Researcher: What is the target?

Modeller: It is SOCS5 from the blue mussel, Mytilus edulis, possibly just one domain of it. The site is a largely hydrophobic helix near the N-terminus, flanked by another helix and several loops. All structures and outcomes here are computational estimates, and none has been measured.

Researcher: The target sequence is: MPWFLCTAAIMLLQHGVDPKWYKIGDVLHQLQEHFRFYRFFHGDYNCIEEETFLTTFLAAGYDLTVSDMNCCKEYFDRSNTDIFKIMHDYSRPSSLKHLVRAKIRNHIRSVNMDTSVFPVIDKLTLPTILQDFLKLYDVSPSDMTSMICYKDSPINRH

The starting design, a 63-residue minibinder, is: MKTKEEKKAEDKMIVFAFKILLKLFPKDYKIIEDVLKAFKEKFKLPEEVYKEIKDLIKEERKK

Predicted structure:
């Protein structure tokens, strides 16, 4: 059942939620609390959704601080994942392409009165690959993320 | 294929997930409503579940 929470949270980021209003540690802590509860009843599950959420949160324009890095290290020290590689990659200066994406998305959100950015992106005269880039589909494709969560649900495990 | 009981349990967990999202991202209730519409279409959410979540969003707005 936690796949619904992570999938919907990823969709929020894709649709224009500005991560700068929130603290990554608090968000990850709340998401992990629900995963721990779910794991208790259904056993282990795939942690790909957490990595995908983290990458999407950072790609949406969250600026990692030293405090954020320390907090996340405490929460993920037990995880055998590539979380620390992801955080290291995003602690470096972003490419021009990624900075421009964040600026375009923030501008659309500000003029779109805090609604989804997708209708505006869909109306832009851009190739589909660039529209998908603006939707963050390069880091969290909706079909792949949804299929992974659904297929790897603890309910469907041995 | 999921049983009727499994589908009912998933519907309840979807409602719970959006309740958590409203608590995590309270400033973005408008985007949460837009995502709910997209989520309904993508996952074929039953109309009664969709309406229940819309009511939750309205309750959070009135606080």

How do they meet?

Modeller: Two binder helices and their connecting loop cover target F4, L5, A8, M11 and L12, and reach target Q30, H34 and the loop around T115. Every mutation is in the binder, and each mutant is compared with the current lead, initially the starting design.

Researcher: What do F18E, L21K and L24Q do in the first helix?

Modeller: The mutant is much less likely to bind, by the model, and has no reliable placement. Binder L21 lies against target L5, A8, A9 and L12, while L24 meets target Q30 and F18 grazes target A8. Putting charged or polar groups along this greasy face is probably costly.

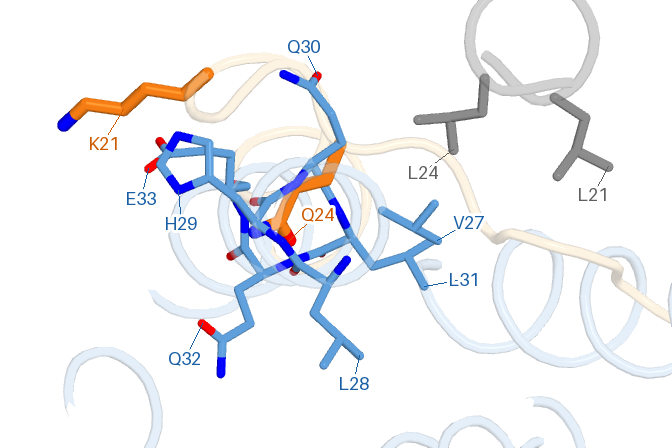
L21K and L24Q overlaid on the earlier pose near target Q30 and L31, with old side chains gray, new ones orange and target residues blue. The close-ups each come from a single predicted structure, whose polar contacts are dashed; a bond that most other predictions lack is treated as absent in the text.

Researcher: And A17W with L21V, in the same helix?

Modeller: Predicted binding becomes far less likely. Tryptophan adds contact with target C6 and A8 and a hydrogen bond to the L5 backbone, but valine loses target L5 and A9. Binder I20 also leaves target L5, so the bulky ring may disturb its neighbours' fit.

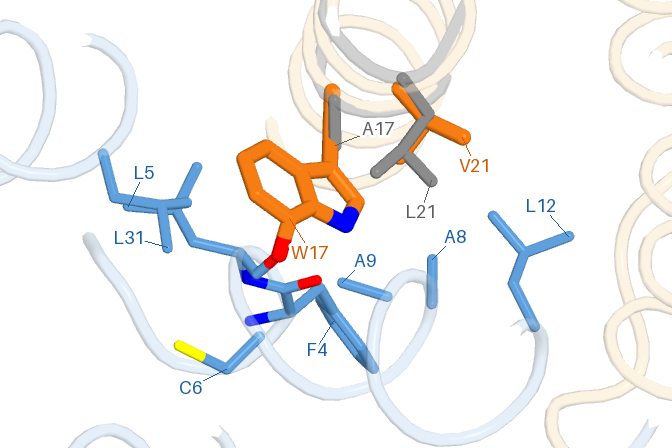
A17W and L21V beside target L5, A8 and L12.

Researcher: What about E10Q in the first helix and I31H in the second?

Modeller: The modelled chance of binding hardly changes, so the lead stays. Glutamine keeps the contact with target F4. Histidine gives up target H15 but hydrogen-bonds to the backbone of target D114 and T115, while binder D28 loses its salt bridge to target R109. Gains and losses may cancel.

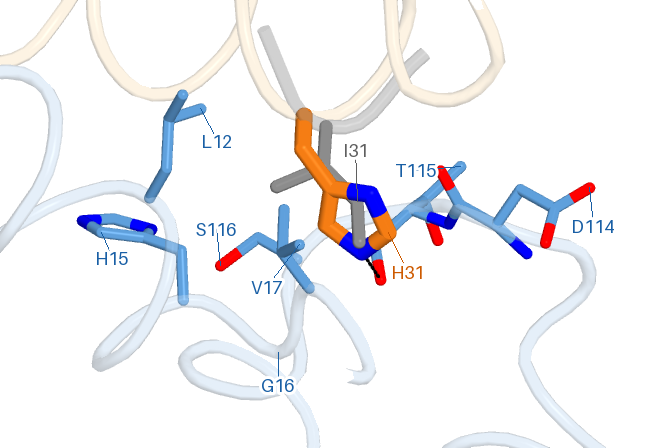
I31H among target H15, V17, D114 and T115.

Researcher: How do A9S and I20V fare?

Modeller: This mutant is about as likely to bind, by the model, and is not kept. Binder position 9 has no lasting target contact either way. Valine retains target L5 and lets go of H34, suggesting that isoleucine's extra reach adds little.

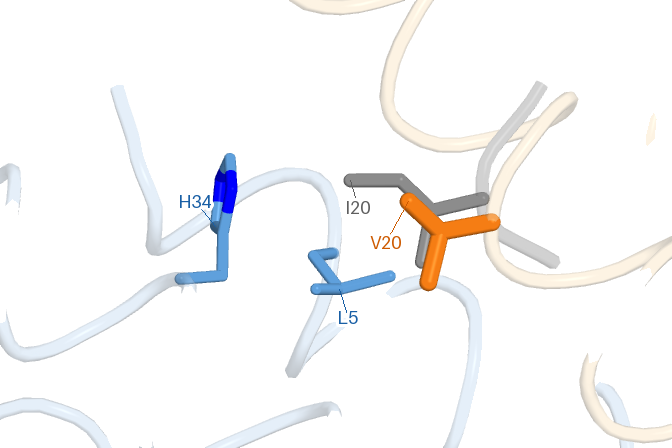
I20V with target L5 and H34.

Researcher: What happens with F16L, I31S and V35Q?

Modeller: The model makes binding far less likely and cannot place the binder with confidence. In the lead, F16 touches target H34, I31 nestles between target V17 and T115, and V35 covers target M11, L12 and H15. Serine and glutamine plausibly strip the second helix of its hydrophobic footing.

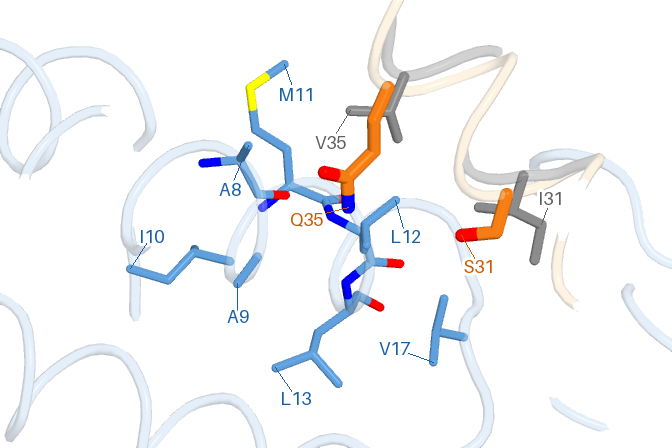
I31S and V35Q overlaid on the earlier pose near target M11, L12 and V17.

Researcher: And K2M, L24H and K42Y?

Modeller: Together they are much less likely to bind in the prediction. Methionine only brushes target H158, histidine hydrogen-bonds to target Q30, and tyrosine reaches target M144 and T145. Binder F25 loses target V17 and F43 loses target T7, but the contacts don't clearly explain so large a drop.

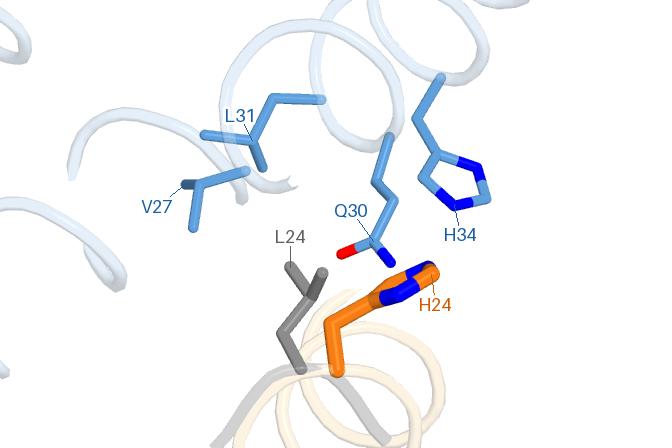
L24H beside target V27, Q30 and L31.

Researcher: What about M13F, I31V and D34E?

Modeller: Binding is less likely, by the model. Phenylalanine still meets target M1, and glutamate keeps the hydrogen bond to the target S116 backbone. The shorter valine loses target G16 and D114, and the salt bridge to target R109 goes too, so the hold on these loops may loosen.

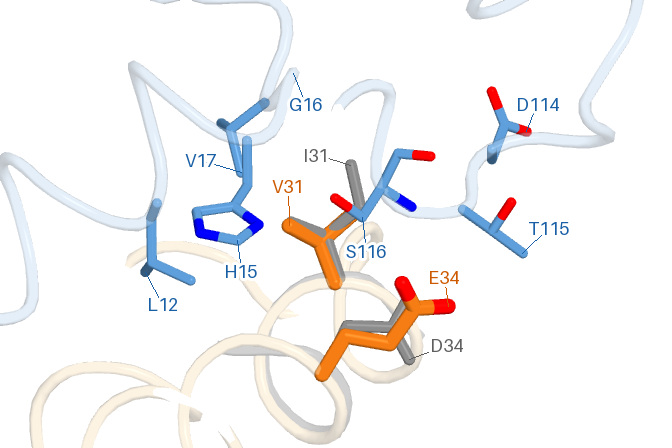
I31V and D34E near target V17, T115 and S116.

Researcher: What if A9Y is paired with D28P in the connecting loop?

Modeller: The pair is predicted to be less likely to bind. Tyrosine finds no steady partner. Proline still touches target V17 but cannot replace aspartate's hydrogen bond to target Y22 or its salt bridge to target R109, which I infer is the cost.

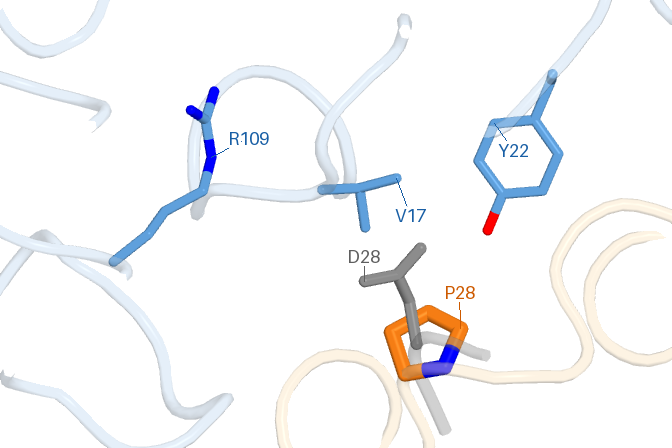
D28P with target V17, Y22 and R109.

Researcher: And K30E with V35A, both in the second helix?

Modeller: These also make binding less likely in the model. Alanine keeps target L12 and H15 but falls short of M11. Glutamate moves from target T115 to D114, where like charges may repel, and binder D28 again loses target R109. Either mutation could be responsible.

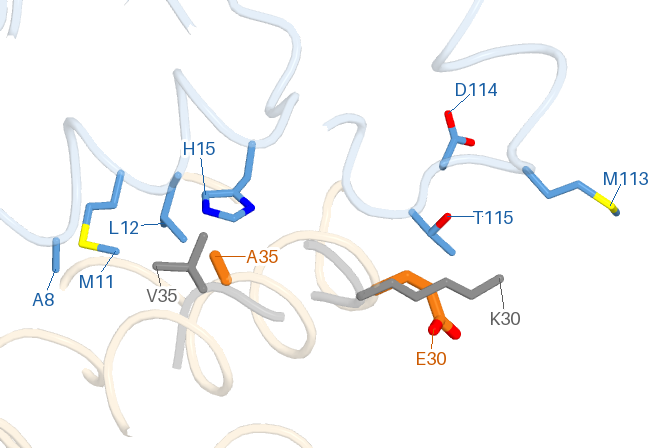
V35A and K30E near target M11, L12 and D114.

Researcher: How about M13E, L24I and K42M?

Modeller: This mutant is more likely to bind, by the model, and becomes the current lead with all three mutations. Glutamate adds a hydrogen bond to the target M1 backbone. Isoleucine extends from target Q30 to V27 and L31. Methionine rests against target M11 and M144, where lysine merely skimmed target S142 and D143. Fuller hydrophobic coverage probably helps, though no single mutation can take the credit.

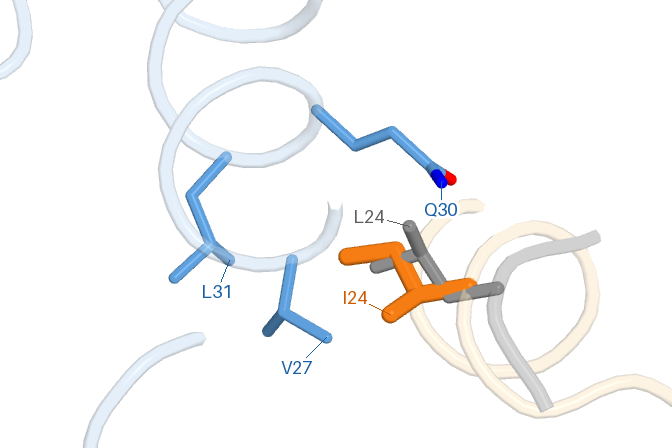
L24I against target V27, Q30 and L31.

Researcher: On that lead, what do I20G, L21N and A38V do?

Modeller: They leave it far less likely to bind, with no dependable predicted pose. Binder I20 and L21 both cover target L5, while A38 only skirts target M11 and H15. Glycine removes a side chain and tends to destabilize helices, and asparagine is a poor match for leucine's nonpolar surroundings.

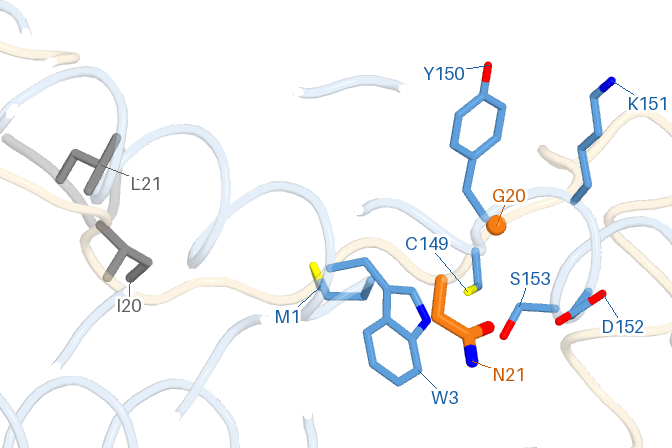
L21N and I20G overlaid on the earlier pose, with target M1, W3 and Y150 drawn.

Researcher: And A17T, K23D and I32S?

Modeller: The modelled likelihood of binding falls steeply, and the placement is uncertain. In the lead, A17 sits against target F4 and L5, K23 is just within reach of target Q30 and H34, and I32 touches target L12. Branched threonine may crowd its spot, or serine may leave target L12 poorly covered.

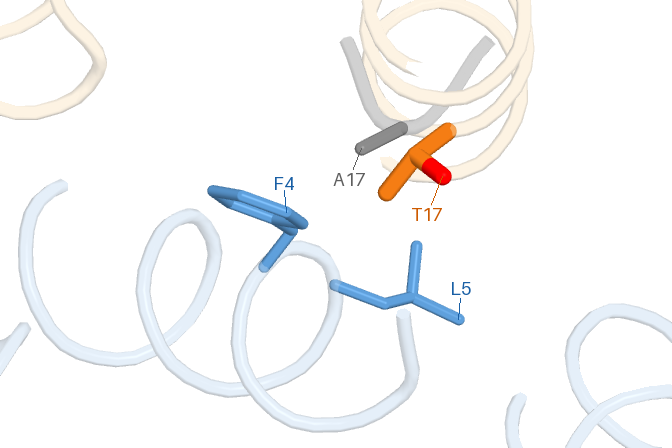
A17T beside target F4 and L5.

Researcher: What about A17L with F43V?

Modeller: That mutant is less likely to bind, the model says. Leucine adds target A8, but valine gives up all of phenylalanine's contacts, with target F4, T7, M144 and T145. Binder E10 also slips off target F4. The missing ring is a plausible cause, as is crowding at binder position 17.

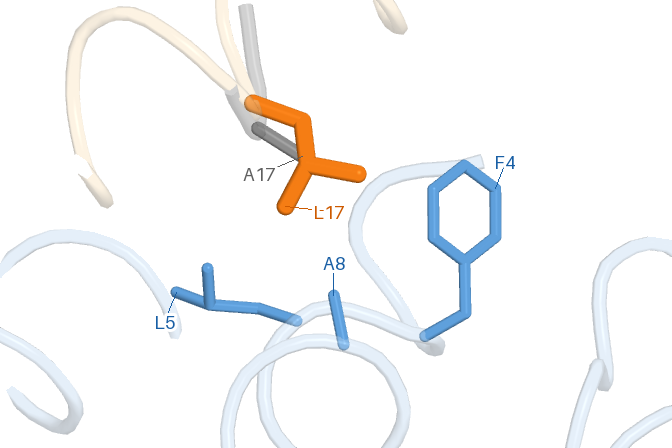
A17L with target F4, L5 and A8.

Researcher: How do E10Q, K23T and F39W compare?

Modeller: They come out about equally likely to bind in the prediction, and the lead stands. Glutamine again keeps target F4, and threonine drops only marginal contacts. Tryptophan preserves target F4, A8 and M11 and adds T7, so this patch seems to accept a larger aromatic ring.

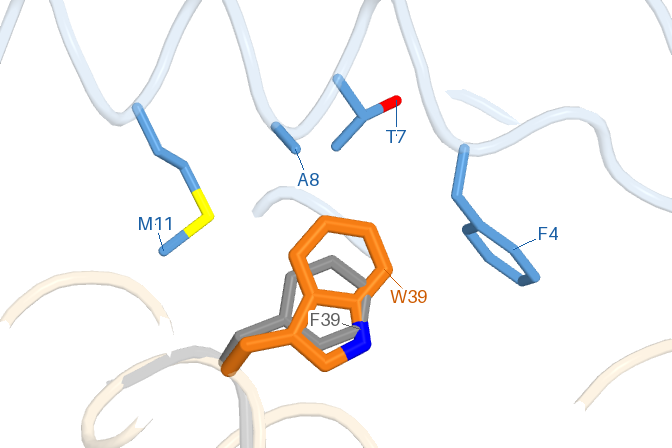
F39W against target F4, T7, A8 and M11.

Researcher: And F16W with I32K?

Modeller: By the model, this pair is much less likely to bind. Tryptophan trades target M1 and F35 for H34, and binder I20 loses target F35 too. Lysine still touches target L12, but brings a charge beside that hydrophobic side chain, which may be the larger penalty.

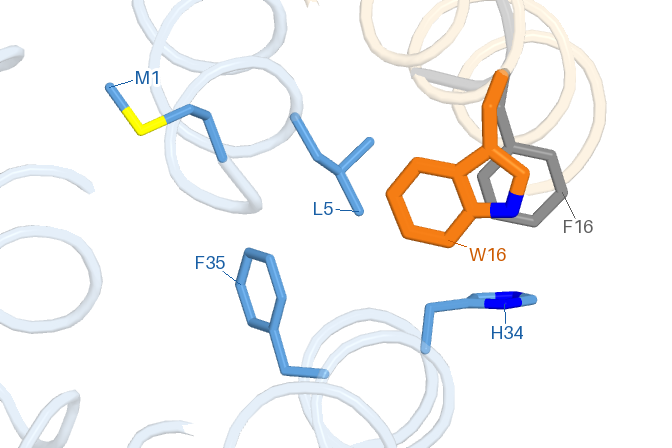
F16W near target M1, H34 and F35.

Researcher: What comes of F25K, A38S and F39L?

Modeller: Binding is predicted to be far less likely, and no trustworthy arrangement emerges. Binder F25 bridges target L12, V17 and Y22, and F39 covers target F4, A8 and M11, whereas A38 is peripheral. Removing both rings probably takes away two anchors at once.

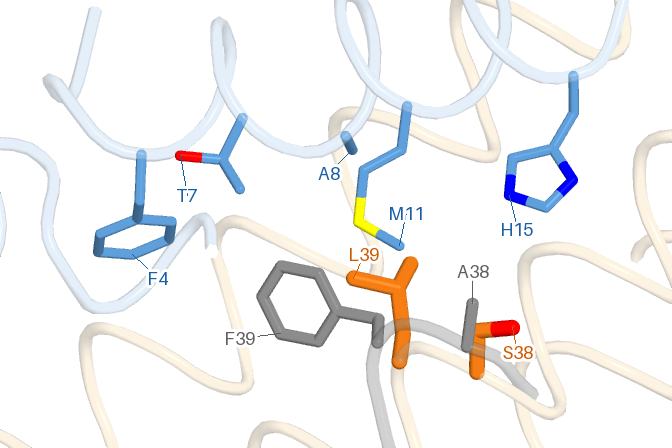
F39L and A38S near target F4, M11 and H15.

Researcher: What about L21R, K23V and V35M?

Modeller: The mutant is much less likely to bind, and the model cannot settle its position. Binder K23 has little contact to lose, but L21 and V35 both meet target L12. Arginine would bring charge into that patch, and methionine may be too long for valine's space.

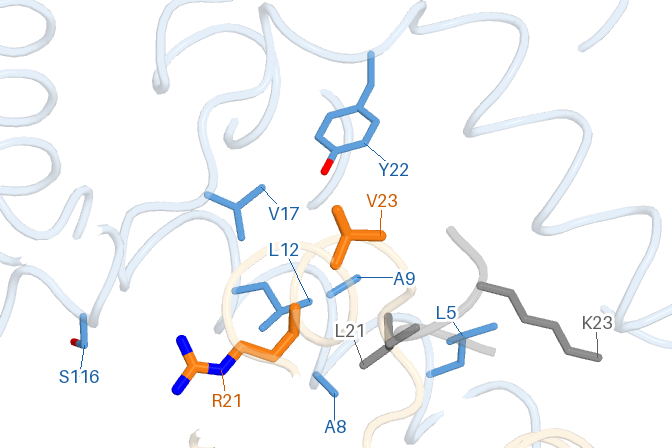
L21R and K23V overlaid on the earlier pose near target L5, A8 and L12.

Researcher: And E13M, V35Y and F43L?

Modeller: Here too the model finds binding far less likely, without a credible pose. Methionine restores the starting residue beside target M1. Tyrosine may overfill valine's place by target M11, L12 and H15, and leucine may not span target F4 to T145 as phenylalanine does.

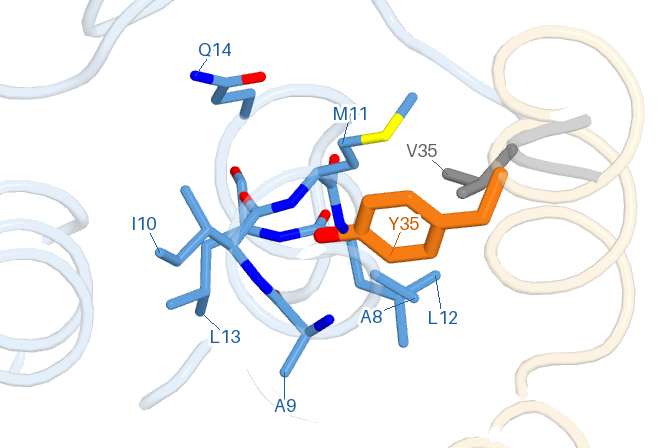
V35Y overlaid on the earlier pose near target A8, M11 and L12.

Researcher: What do A17S and I20T do in the first helix?

Modeller: They make the design more likely to bind, by the model, and both enter the current lead. Serine loses target F4 but stays against L5 and hydrogen-bonds to its backbone. Threonine keeps target L5 and H34, loses F35, and adds a hydrogen bond to H34. Small hydroxyl side chains seem to find polar partners here without crowding, though their contributions cannot be separated.

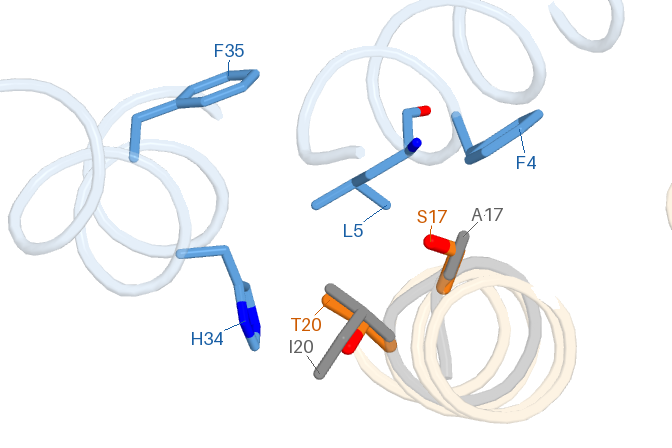
I20T and A17S with target L5 and H34.

Researcher: Which design is best overall?

Modeller: That one, carrying M13E, A17S, I20T, L24I and K42M. It is predicted to be much more likely to bind than the start, with a confidently modelled interface. Its sequence is: MKTKEEKKAEDKEIVFSFKTLLKIFPKDYKIIEDVLKAFKEMFKLPEEVYKEIKDLIKEERKK

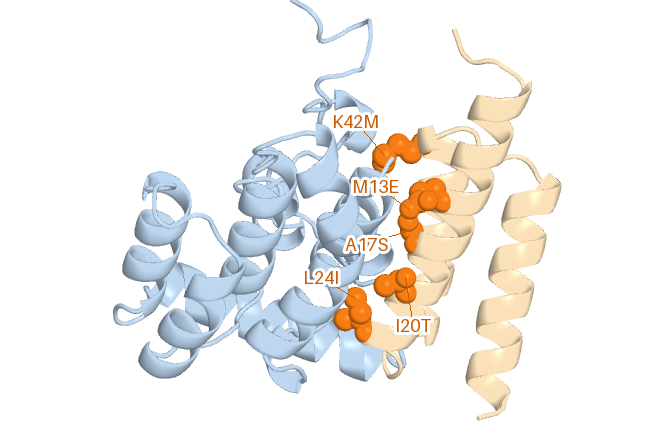
The final complex, with the target pale blue, the binder pale orange and side chains that differ from the start as orange spheres.

Researcher: So what does this target want from a binder?

Modeller: The predictions favor a close hydrophobic fit over the target helix from F4 to L12. On the binder, that means leucine at 21, valine at 35, isoleucine at 32, and aromatic rings at 25, 39 and 43. Every mutant replacing L21 or V35 fares worse, though always alongside other mutations. Binder I24 and M42 extend the coverage to target V27, L31 and M144, and position 31 seems to need enough reach to span target V17 and T115.

Around that core, they favor polar groups with definite partners: binder S17 with the target L5 backbone, T20 with target H34, D28 with target Y22 and R109, and D34 with the target S116 backbone. They disfavor charge at binder positions 21, 25 and 32, anything bigger than serine at 17, and smaller side chains in place of the aromatic anchors.